The target was an HTH hxlR-type domain-containing protein from Bacillales.

Target sequence: MKPEVRIVTISKQLSGRWTLPILLHIRTEGDRFSPLQKRLQISPSRLSSNLQSLINEGVLHHIRAEDRHHPLFPEYTLTDKGRFLKEAAHILSASEQQLNVGSLSQKAWNWPILMAIHHHCSRFNEIRGLLHTATPRILSTRLQELKEINIVSKTVVLHPTPASSYTLSQEAAPILRTANEDLLSIID

Starting minibinder sequence: ESIEERYSSPSARDFWERFAHYFTGDDFDAAEAVLKEAEADDEPEVRRALAELKPLLEKILGNQ

Predicted structure:
């Protein structure tokens, strides 16, 4: 698998309103539901659905009540994939702090788009081709939002053939480079 | 080259410019509507412009 495809895949796996916060806050030894819920300040129903999604994706393992050996035994633990994604979550979180535009990971596609552009996909169809399942409407909305917060720049050419080109802004480019290098260092 | 050098027809220029506006603005629904309107036009220069522009949008919408 090409490294850029792997990086985009990891970025997509870390996308979602609560995915990064859960991975950042869940302890390495695991957690019970209520302490995790209180640290995240998330509703119980929203935490339950997010934990189930992470279990379905092989990120977390749910320990059944009959397999818990004392009252404080964790209910949720990280799998090997989960430990890897927790490391990746710290890398993206550090990059979000440096970019200082809020949480990019809360919306699907923000990080995958930025990683695609970092990997020299400058045209709309190139970006979408690397992302695969993003619809044109979703992708265009995200690109406009990223442009509005000055993370992405757009160049338009009308002649001889209409085209637009996306690049990372001067401020965002080195931050994405560091994030990409850090992600490459933990992929293997 | 300018649009005026490539197209003498006001209809072809109008089609091209409207398509280019929506396409480069990533409004692909509106760009598609402009193409569909142009598909009903039999004017040779509109047909030529359509042949040039339609593949651009098809690459965005159709081949995934």
């Amino acid at each position: 698998m090409k490294p850029e495809v792997r990086i985009v895949t990891i970025s997509k796996q870390l996308s979602g309103r609560w995915t990064l916060p859960i991975l950042l806050h869940i302890r390495t030894e695991g957690d019970r539901f209520s302490p995790l819920q209180k640290r995240l300040q998330i509703s119980p129903s929203r935490l339950s659905s997010n934990l189930q999604s992470l279990i379905n994706e092989g990120v977390l393992h749910h320990i059944r009540a009959e397999d818990r050996h004392h009252p404080l035994f964790p209910e949720y633990t990280l799998t090997d994939k989960g430990r890897f994604l927790k490391e990746a979550a710290h890398i993206l979180s550090a990059s979000e702090q440096q970019l200082n535009v809020g949480s990019l990971s809360q919306k699907a596609w923000n990080w995958p788009i930025l990683m695609a552009i970092h990997h020299h996909c400058s045209r709309f169809n190139e970006i979408r081709g690397l992302l695969h399942t993003a619809t044109p409407r979703i992708l265009s909305t995200r690109l406009q939002e990223l442009k509005e917060i000055n993370i992405v720049s757009k160049t338009v050419v009308l002649h001889p053939t209409p085209a637009s080109s996306y690049t990372l802004s001067q401020e965002a480019a080195p931050i994405l480079r560091t994030a990409n290098e850090d992600l490459l260092s933990i992929i293997d | 080259e300018s649009i005026e050098e490539r197209y003498s027809s006001p209809s072809a220029r109008d089609f091209w410019e409207r398509f280019a506006h929506y396409f480069t603005g990533d409004d692909f629904d509106a760009a598609e509507a402009v193409l569909k309107e142009a598909e009903a036009d039999d004017e040779p220069e509109v047909r030529r412009a359509l042949a040039e522009l339609k593949p651009l949008l098809e690459k965005i919408l159709g081949n995934q």

All structures and effects on binding described here were predicted by computation rather than measured.

The first mutant combined the binder replacements T24I and I60R. T24, in helix 1, lay against target V156, P162 and A163, with a backbone hydrogen bond to K154. I60, in helix 3, contacted target F124 and N125, with a backbone hydrogen bond to R128. The pair was computed to be strongly unfavorable, and no reliable binding pose emerged. Crowding at 24 or a positive charge near target R128 could have been responsible.

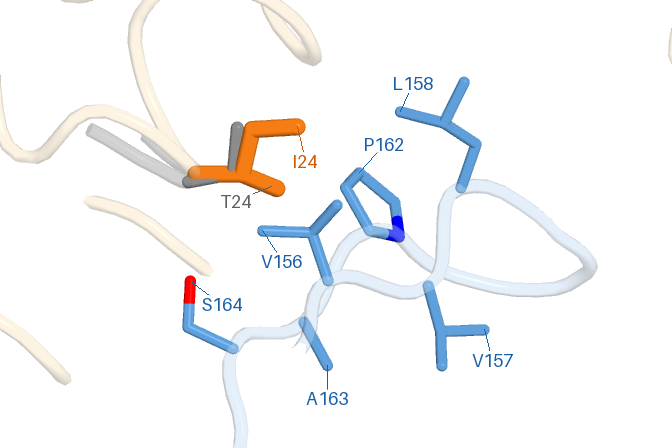
T24I near target V156, P162 and A163, with the old side chain in gray, the new one in orange and target residues in blue. Only one of the repeated predictions is pictured each time, with dashes for its possible hydrogen bonds; a bond that most other predictions lack is treated as absent in the text.

L56Y and L61I altered helix 3, where L56 rested on target T161 and L61 grazed R128 and P136. This mutant was computed to be unfavorable. Its placement on the target was uncertain, perhaps because a tyrosine ring fitted poorly beside T161.

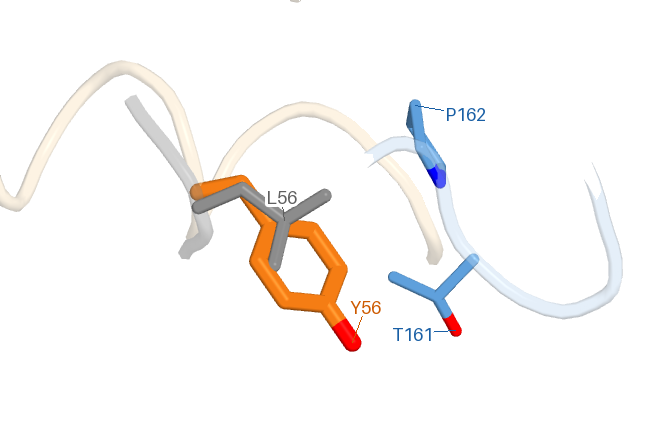
L56Y beside target T161 and P162.

D29I replaced a helix 2 residue that formed a salt bridge with target R137, while Q64Y changed the binder's C-terminus, which brushed target R128 and H132. The computed effect was very unfavorable, with no dependable pose. Isoleucine cannot form the salt bridge, a plausible but untested explanation.

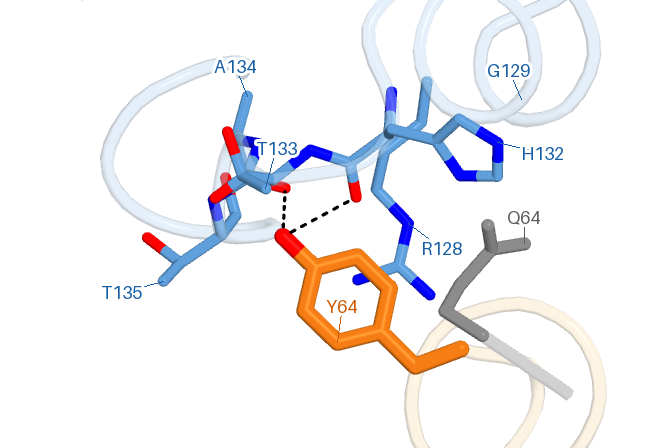
Q64Y near target R128 and H132.

T24V was paired with D26E. T24 occupied the site by target V156, P162 and A163, and D26, in the following loop, contacted target F124 and S140, formed a salt bridge with K154 and hydrogen-bonded to Y166. The combination was computed to be favorable and became the working design. V24 kept the old contacts and added target L158. E26 kept its own, gaining a hydrogen bond to S140 and packing against Y166, and binder F28 now reached target P136. Valine probably suited the nonpolar surroundings at an unchanged size, while the longer acid reached more partners.

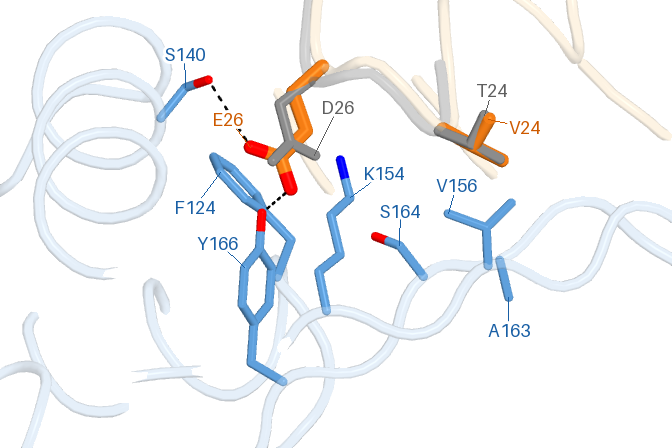
T24V and D26E among target F124, S140, K154, V156 and Y166.

E1Q, at the N-terminus, and H21L, in helix 1, replaced residues with no persistent target contact. Together they were computed to be favorable, and both were carried forward. L21 settled against target L158, whereas Q1 only skimmed P160. The leucine pairing was the likelier source of the gain, although it was not tested alone.

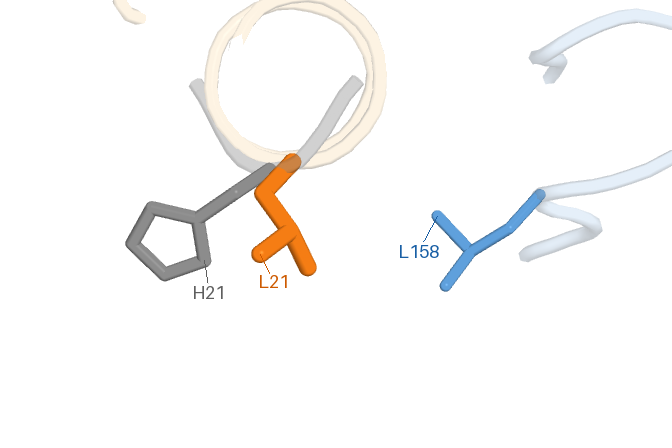
H21L beside target L158.

The next mutant carried I3V, W16Y, E17Y and N63F. I3, in the N-terminal loop, contacted target H159. In helix 1, W16 hydrogen-bonded to H159 and lay against it and P162, while E17 grazed H159. N63, near the C-terminus, had no steady partner. Computed to be favorable, this set became the working design. Y16 retained P162 and hydrogen-bonded to the target backbone at L158 and P160, and Y17 leaned on L158. V3 only brushed H159, and F63 made no lasting contact. The tyrosines plausibly helped by engaging both the backbone and the nonpolar side chains of this target loop.

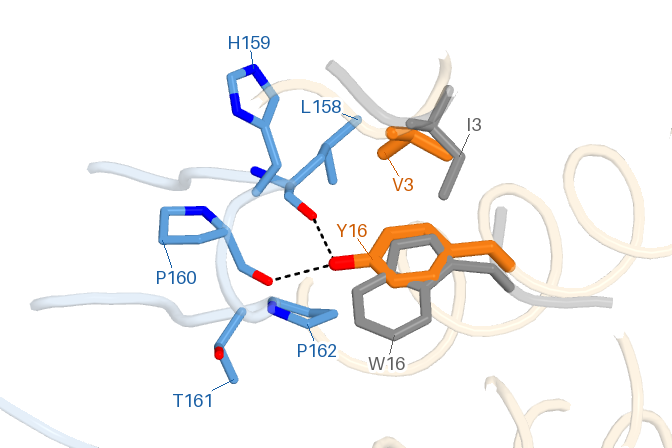
W16Y and I3V along the target loop from L158 to P162.

L35I and K36R changed helix 2 residues that made no sustained contact with the target. They were computed to be neutral and were not retained. The new side chains also stayed off the interface, consistent with conservative changes there mattering little.

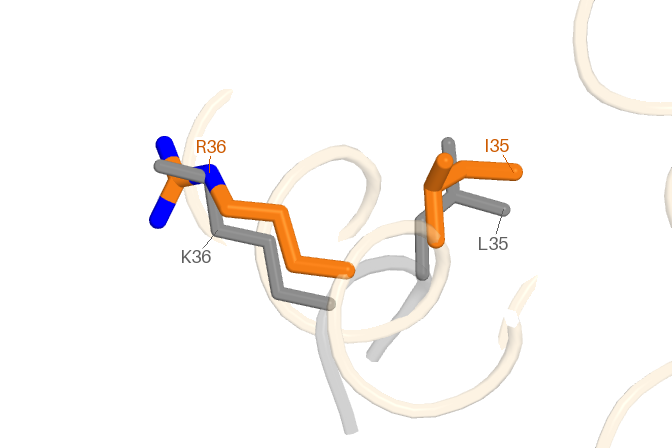
L35I and K36R, with no target residue close enough to be drawn.

Q1R was combined with F28Q. Q1 lightly touched target H159 and P160, and F28, in helix 2, lay against target F124 and P136. The result was computed to be highly unfavorable, and the complex could not be modelled with confidence. Glutamine was probably a poor substitute for an aromatic ring on that hydrophobic patch.

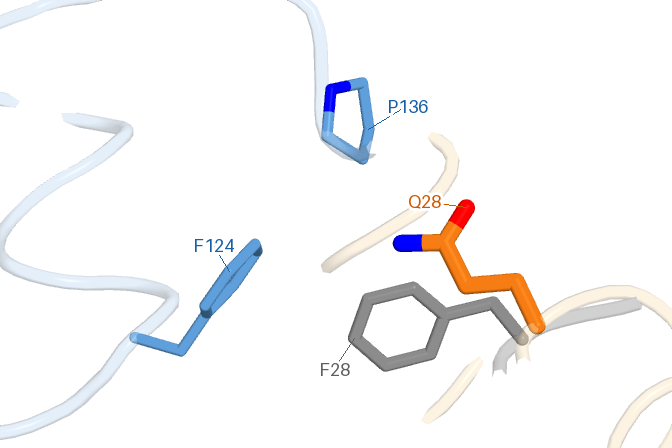
F28Q near target F124 and P136, with the mutant laid onto the earlier design's pose.

In helix 1, L21F and F23L replaced residues resting on target L158 and P162, respectively. This exchange was computed to be unfavorable. Both contacts became marginal, suggesting that side-chain shape mattered here as well as hydrophobicity.

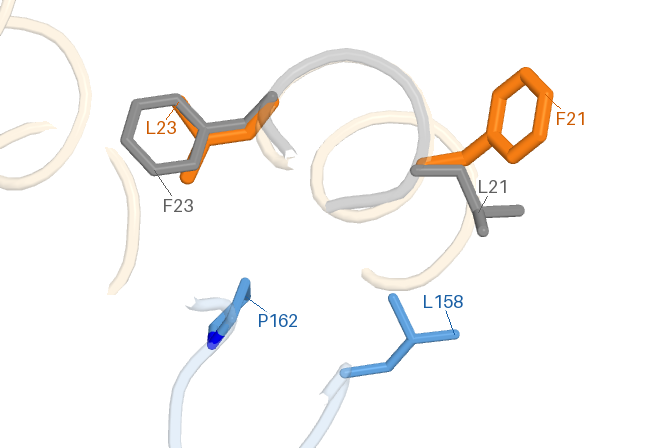
L21F and F23L beside target L158 and P162.

K59E and I60A lay in helix 3, where K59 grazed target N125 and I60 covered F124, N125 and P136. Their joint effect was computed to be unfavorable. E59 packed against and hydrogen-bonded to N125. A60 kept F124 and made a backbone hydrogen bond to R128, but lost N125 and P136. The lost packing apparently outweighed the new polar contacts.

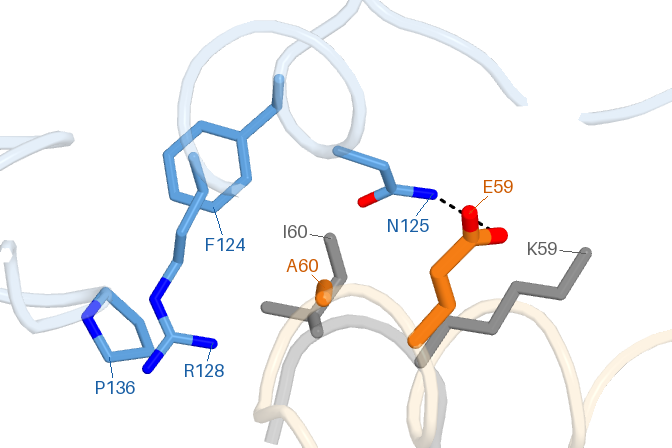
I60A and K59E near target F124, N125, R128 and P136.

Another mutant combined R6Y, Y16R, E26Q and E52D. R6, in the N-terminal loop, packed against target P160 and hydrogen-bonded to its backbone. Y16 engaged P162 and the backbone of L158 and P160, E26 held the K154 salt bridge, and E52, in helix 3, skimmed P160 and T161. The set was computed to be strongly unfavorable. Y6 kept the packing but lost the hydrogen bond. R16 preserved the backbone bonds but traded P162 for H159, and D52 lost contact. Q26 hydrogen-bonded to target K154, S164 and Y166, but no longer to S140. Losing the charge pair was one likely cost among several.

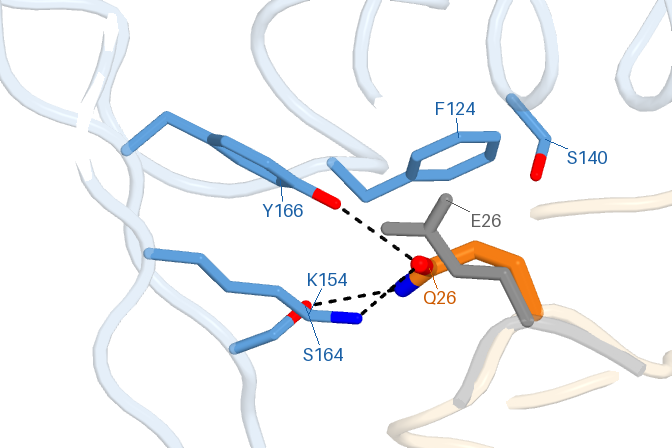
E26Q among target F124, S140, K154, S164 and Y166.

Q1Y and V24L replaced the terminal residue brushing target H159 and P160 and the valine nestled among V156, L158, P162 and A163. A markedly unfavorable effect was computed. Y1 made a backbone hydrogen bond to H159 and binder V3 reached L158, but L24 and binder L21 both lost L158, and binder Y16 lost its hydrogen bond to that residue. The larger leucine may have displaced the target loop.

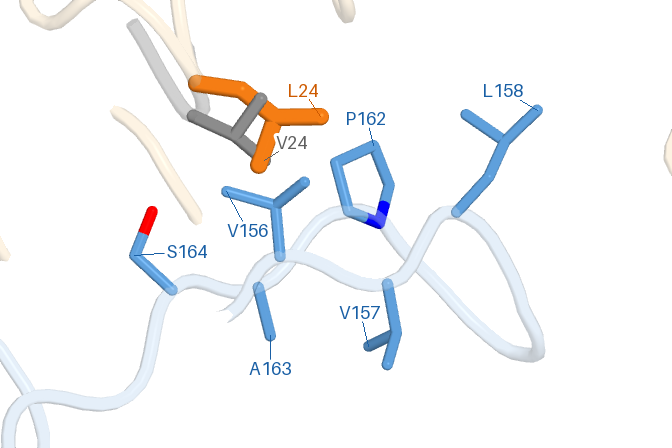
V24L near target V156, L158, P162 and A163.

V24L was then paired with F28Y, altering both the valine's site and the ring on target F124 and P136. This too was computed to be very unfavorable. Y28 kept only F124, and binder E52 took over target T161 from L56. The same contacts with target L158 disappeared as in the previous mutant, supporting the inference that leucine was too large at 24.

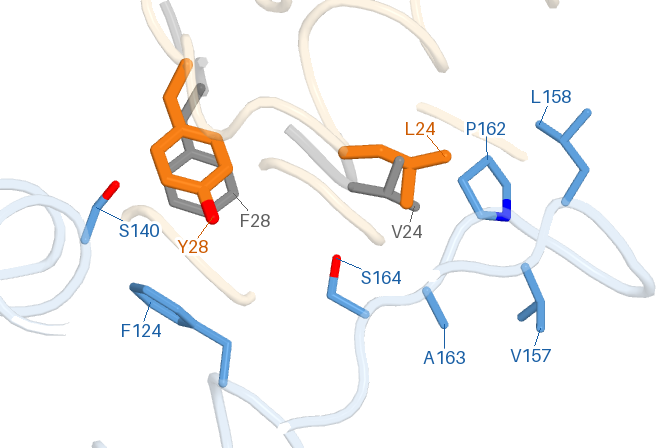
V24L and F28Y near target F124, L158, P162 and A163.

E26D and I60V shortened the acid that reached target F124, S140, K154 and Y166 and the isoleucine covering F124, N125 and P136. The pair was computed to be unfavorable. D26 lost S140 but kept its other partners. V60 retained F124 and made a backbone hydrogen bond to R128, but gave up N125 and P136. Both positions seemed to need their former reach.

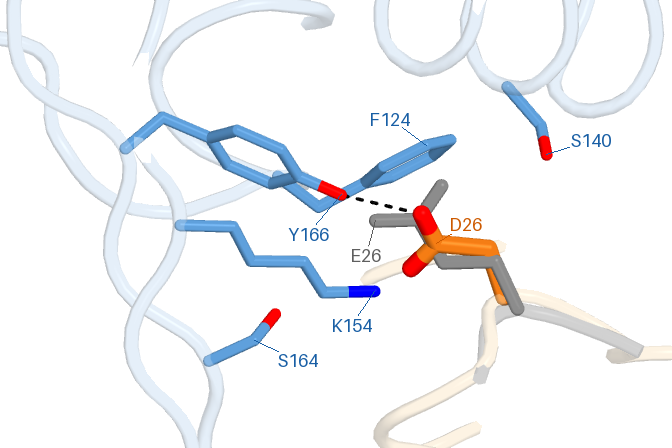
E26D near target F124, S140, K154 and Y166.

A20D, E26V, L56D and I60V were introduced together. A20, in helix 1, sat against target P162, E26 paired with K154, L56 rested on T161 and P162, and I60 lay on the F124 patch. The outcome was computed to be severely unfavorable, with no trustworthy pose. Placing acids against a proline while removing the acid beside a lysine probably mismatched both sites.

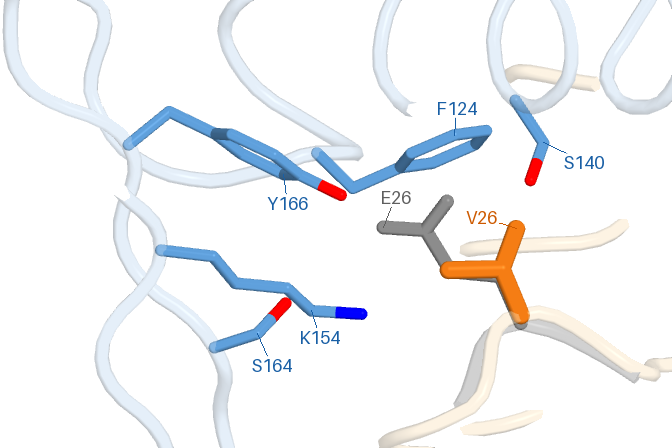
E26V near target S140, K154 and Y166, with the mutant laid onto the earlier design's pose.

V3F replaced a residue in slight contact with target H159, and E26Y replaced the partner of S140, K154 and Y166. This mutant was computed to be highly unfavorable and lacked a well-defined pose. A bulky, neutral ring was presumably a poor substitute for the carboxylate at 26.

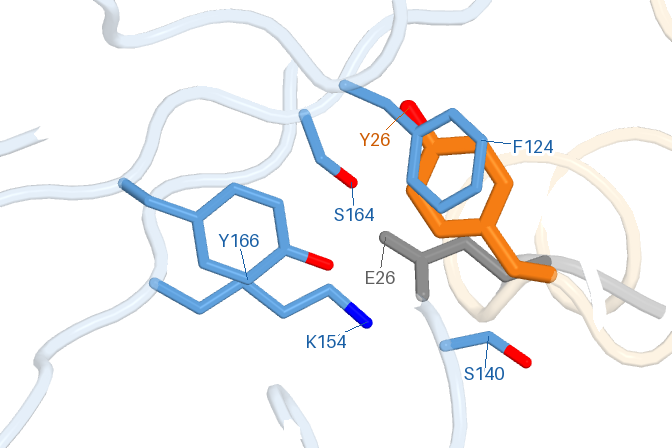
E26Y among target F124, S140, K154 and Y166.

V3I, Y17E, V24T and E26D restored starting residues. V3 grazed target H159, Y17 and V24 contacted L158, and E26 bonded to S140, K154 and Y166. The reversion was computed to be strongly unfavorable. I3 and E17 made no steady contact, and D26 lost the S140 hydrogen bond. T24 kept all of valine's partners, so the contacts revealed no cost there, although its hydroxyl may have suited the nonpolar site less well.

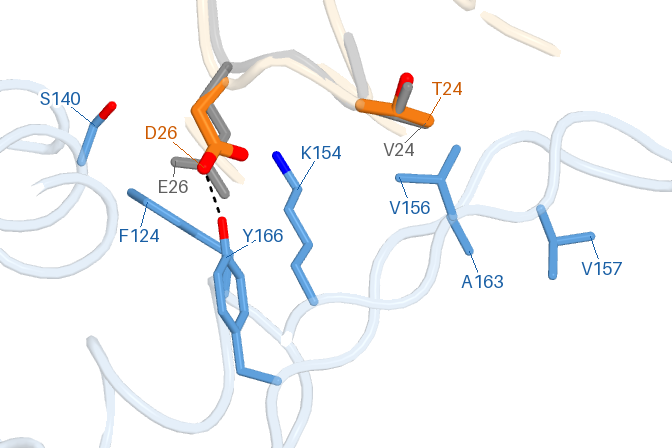
V24T and E26D near target S140, K154, V156, A163 and Y166.

A20I and V24T changed neighboring turns of helix 1, both in contact with target P162. They were computed to be very unfavorable, and no reliable pose was found. Since T24 had allowed a defined pose in other designs, crowding by I20 was the more likely cause of its loss.

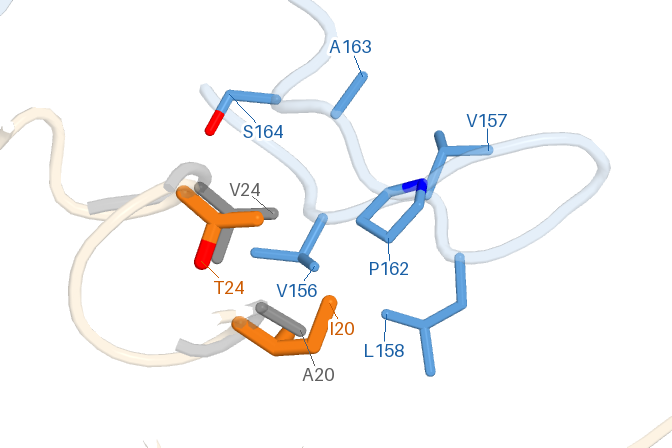
V24T and A20I near target V156, L158, P162 and A163.

The best design overall carried E1Q, I3V, W16Y, E17Y, H21L, T24V, D26E and N63F. It was computed to be far more favorable than the start, with a confidently predicted interface.

Final minibinder sequence: QSVEERYSSPSARDFYYRFALYFVGEDFDAAEAVLKEAEADDEPEVRRALAELKPLLEKILGFQ

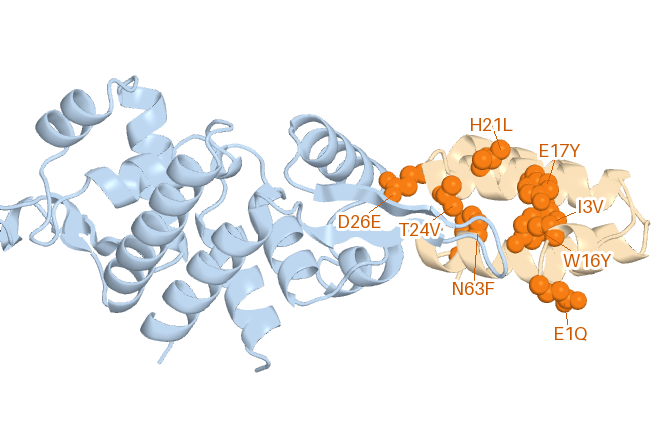
The final complex, with the target in pale blue, the binder in pale orange and side chains that differ from the start as orange spheres.

Although no replacement was tested alone, the predictions favored a close, mostly hydrophobic fit around the target loop from L158 to P162. Binder Y17 and L21 covered L158, while A20, F23, L53 and L56 surrounded P162, and R6 and Y16 supplied hydrogen bonds to the loop's backbone. Position 20 appeared to need a small, nonpolar side chain, and position 24 a compact one, best provided by valine. At 26, glutamate offered both the charge for target K154 and the reach for hydrogen bonds to S140 and Y166. The target's F124 and P136 patch was best served by phenylalanine at binder position 28 and isoleucine at 60. The predictions argued against extra bulk at 20, 24 or 56, acids facing P162, a shorter or uncharged residue at 26, added polarity at 28, and a shorter or charged side chain at 60.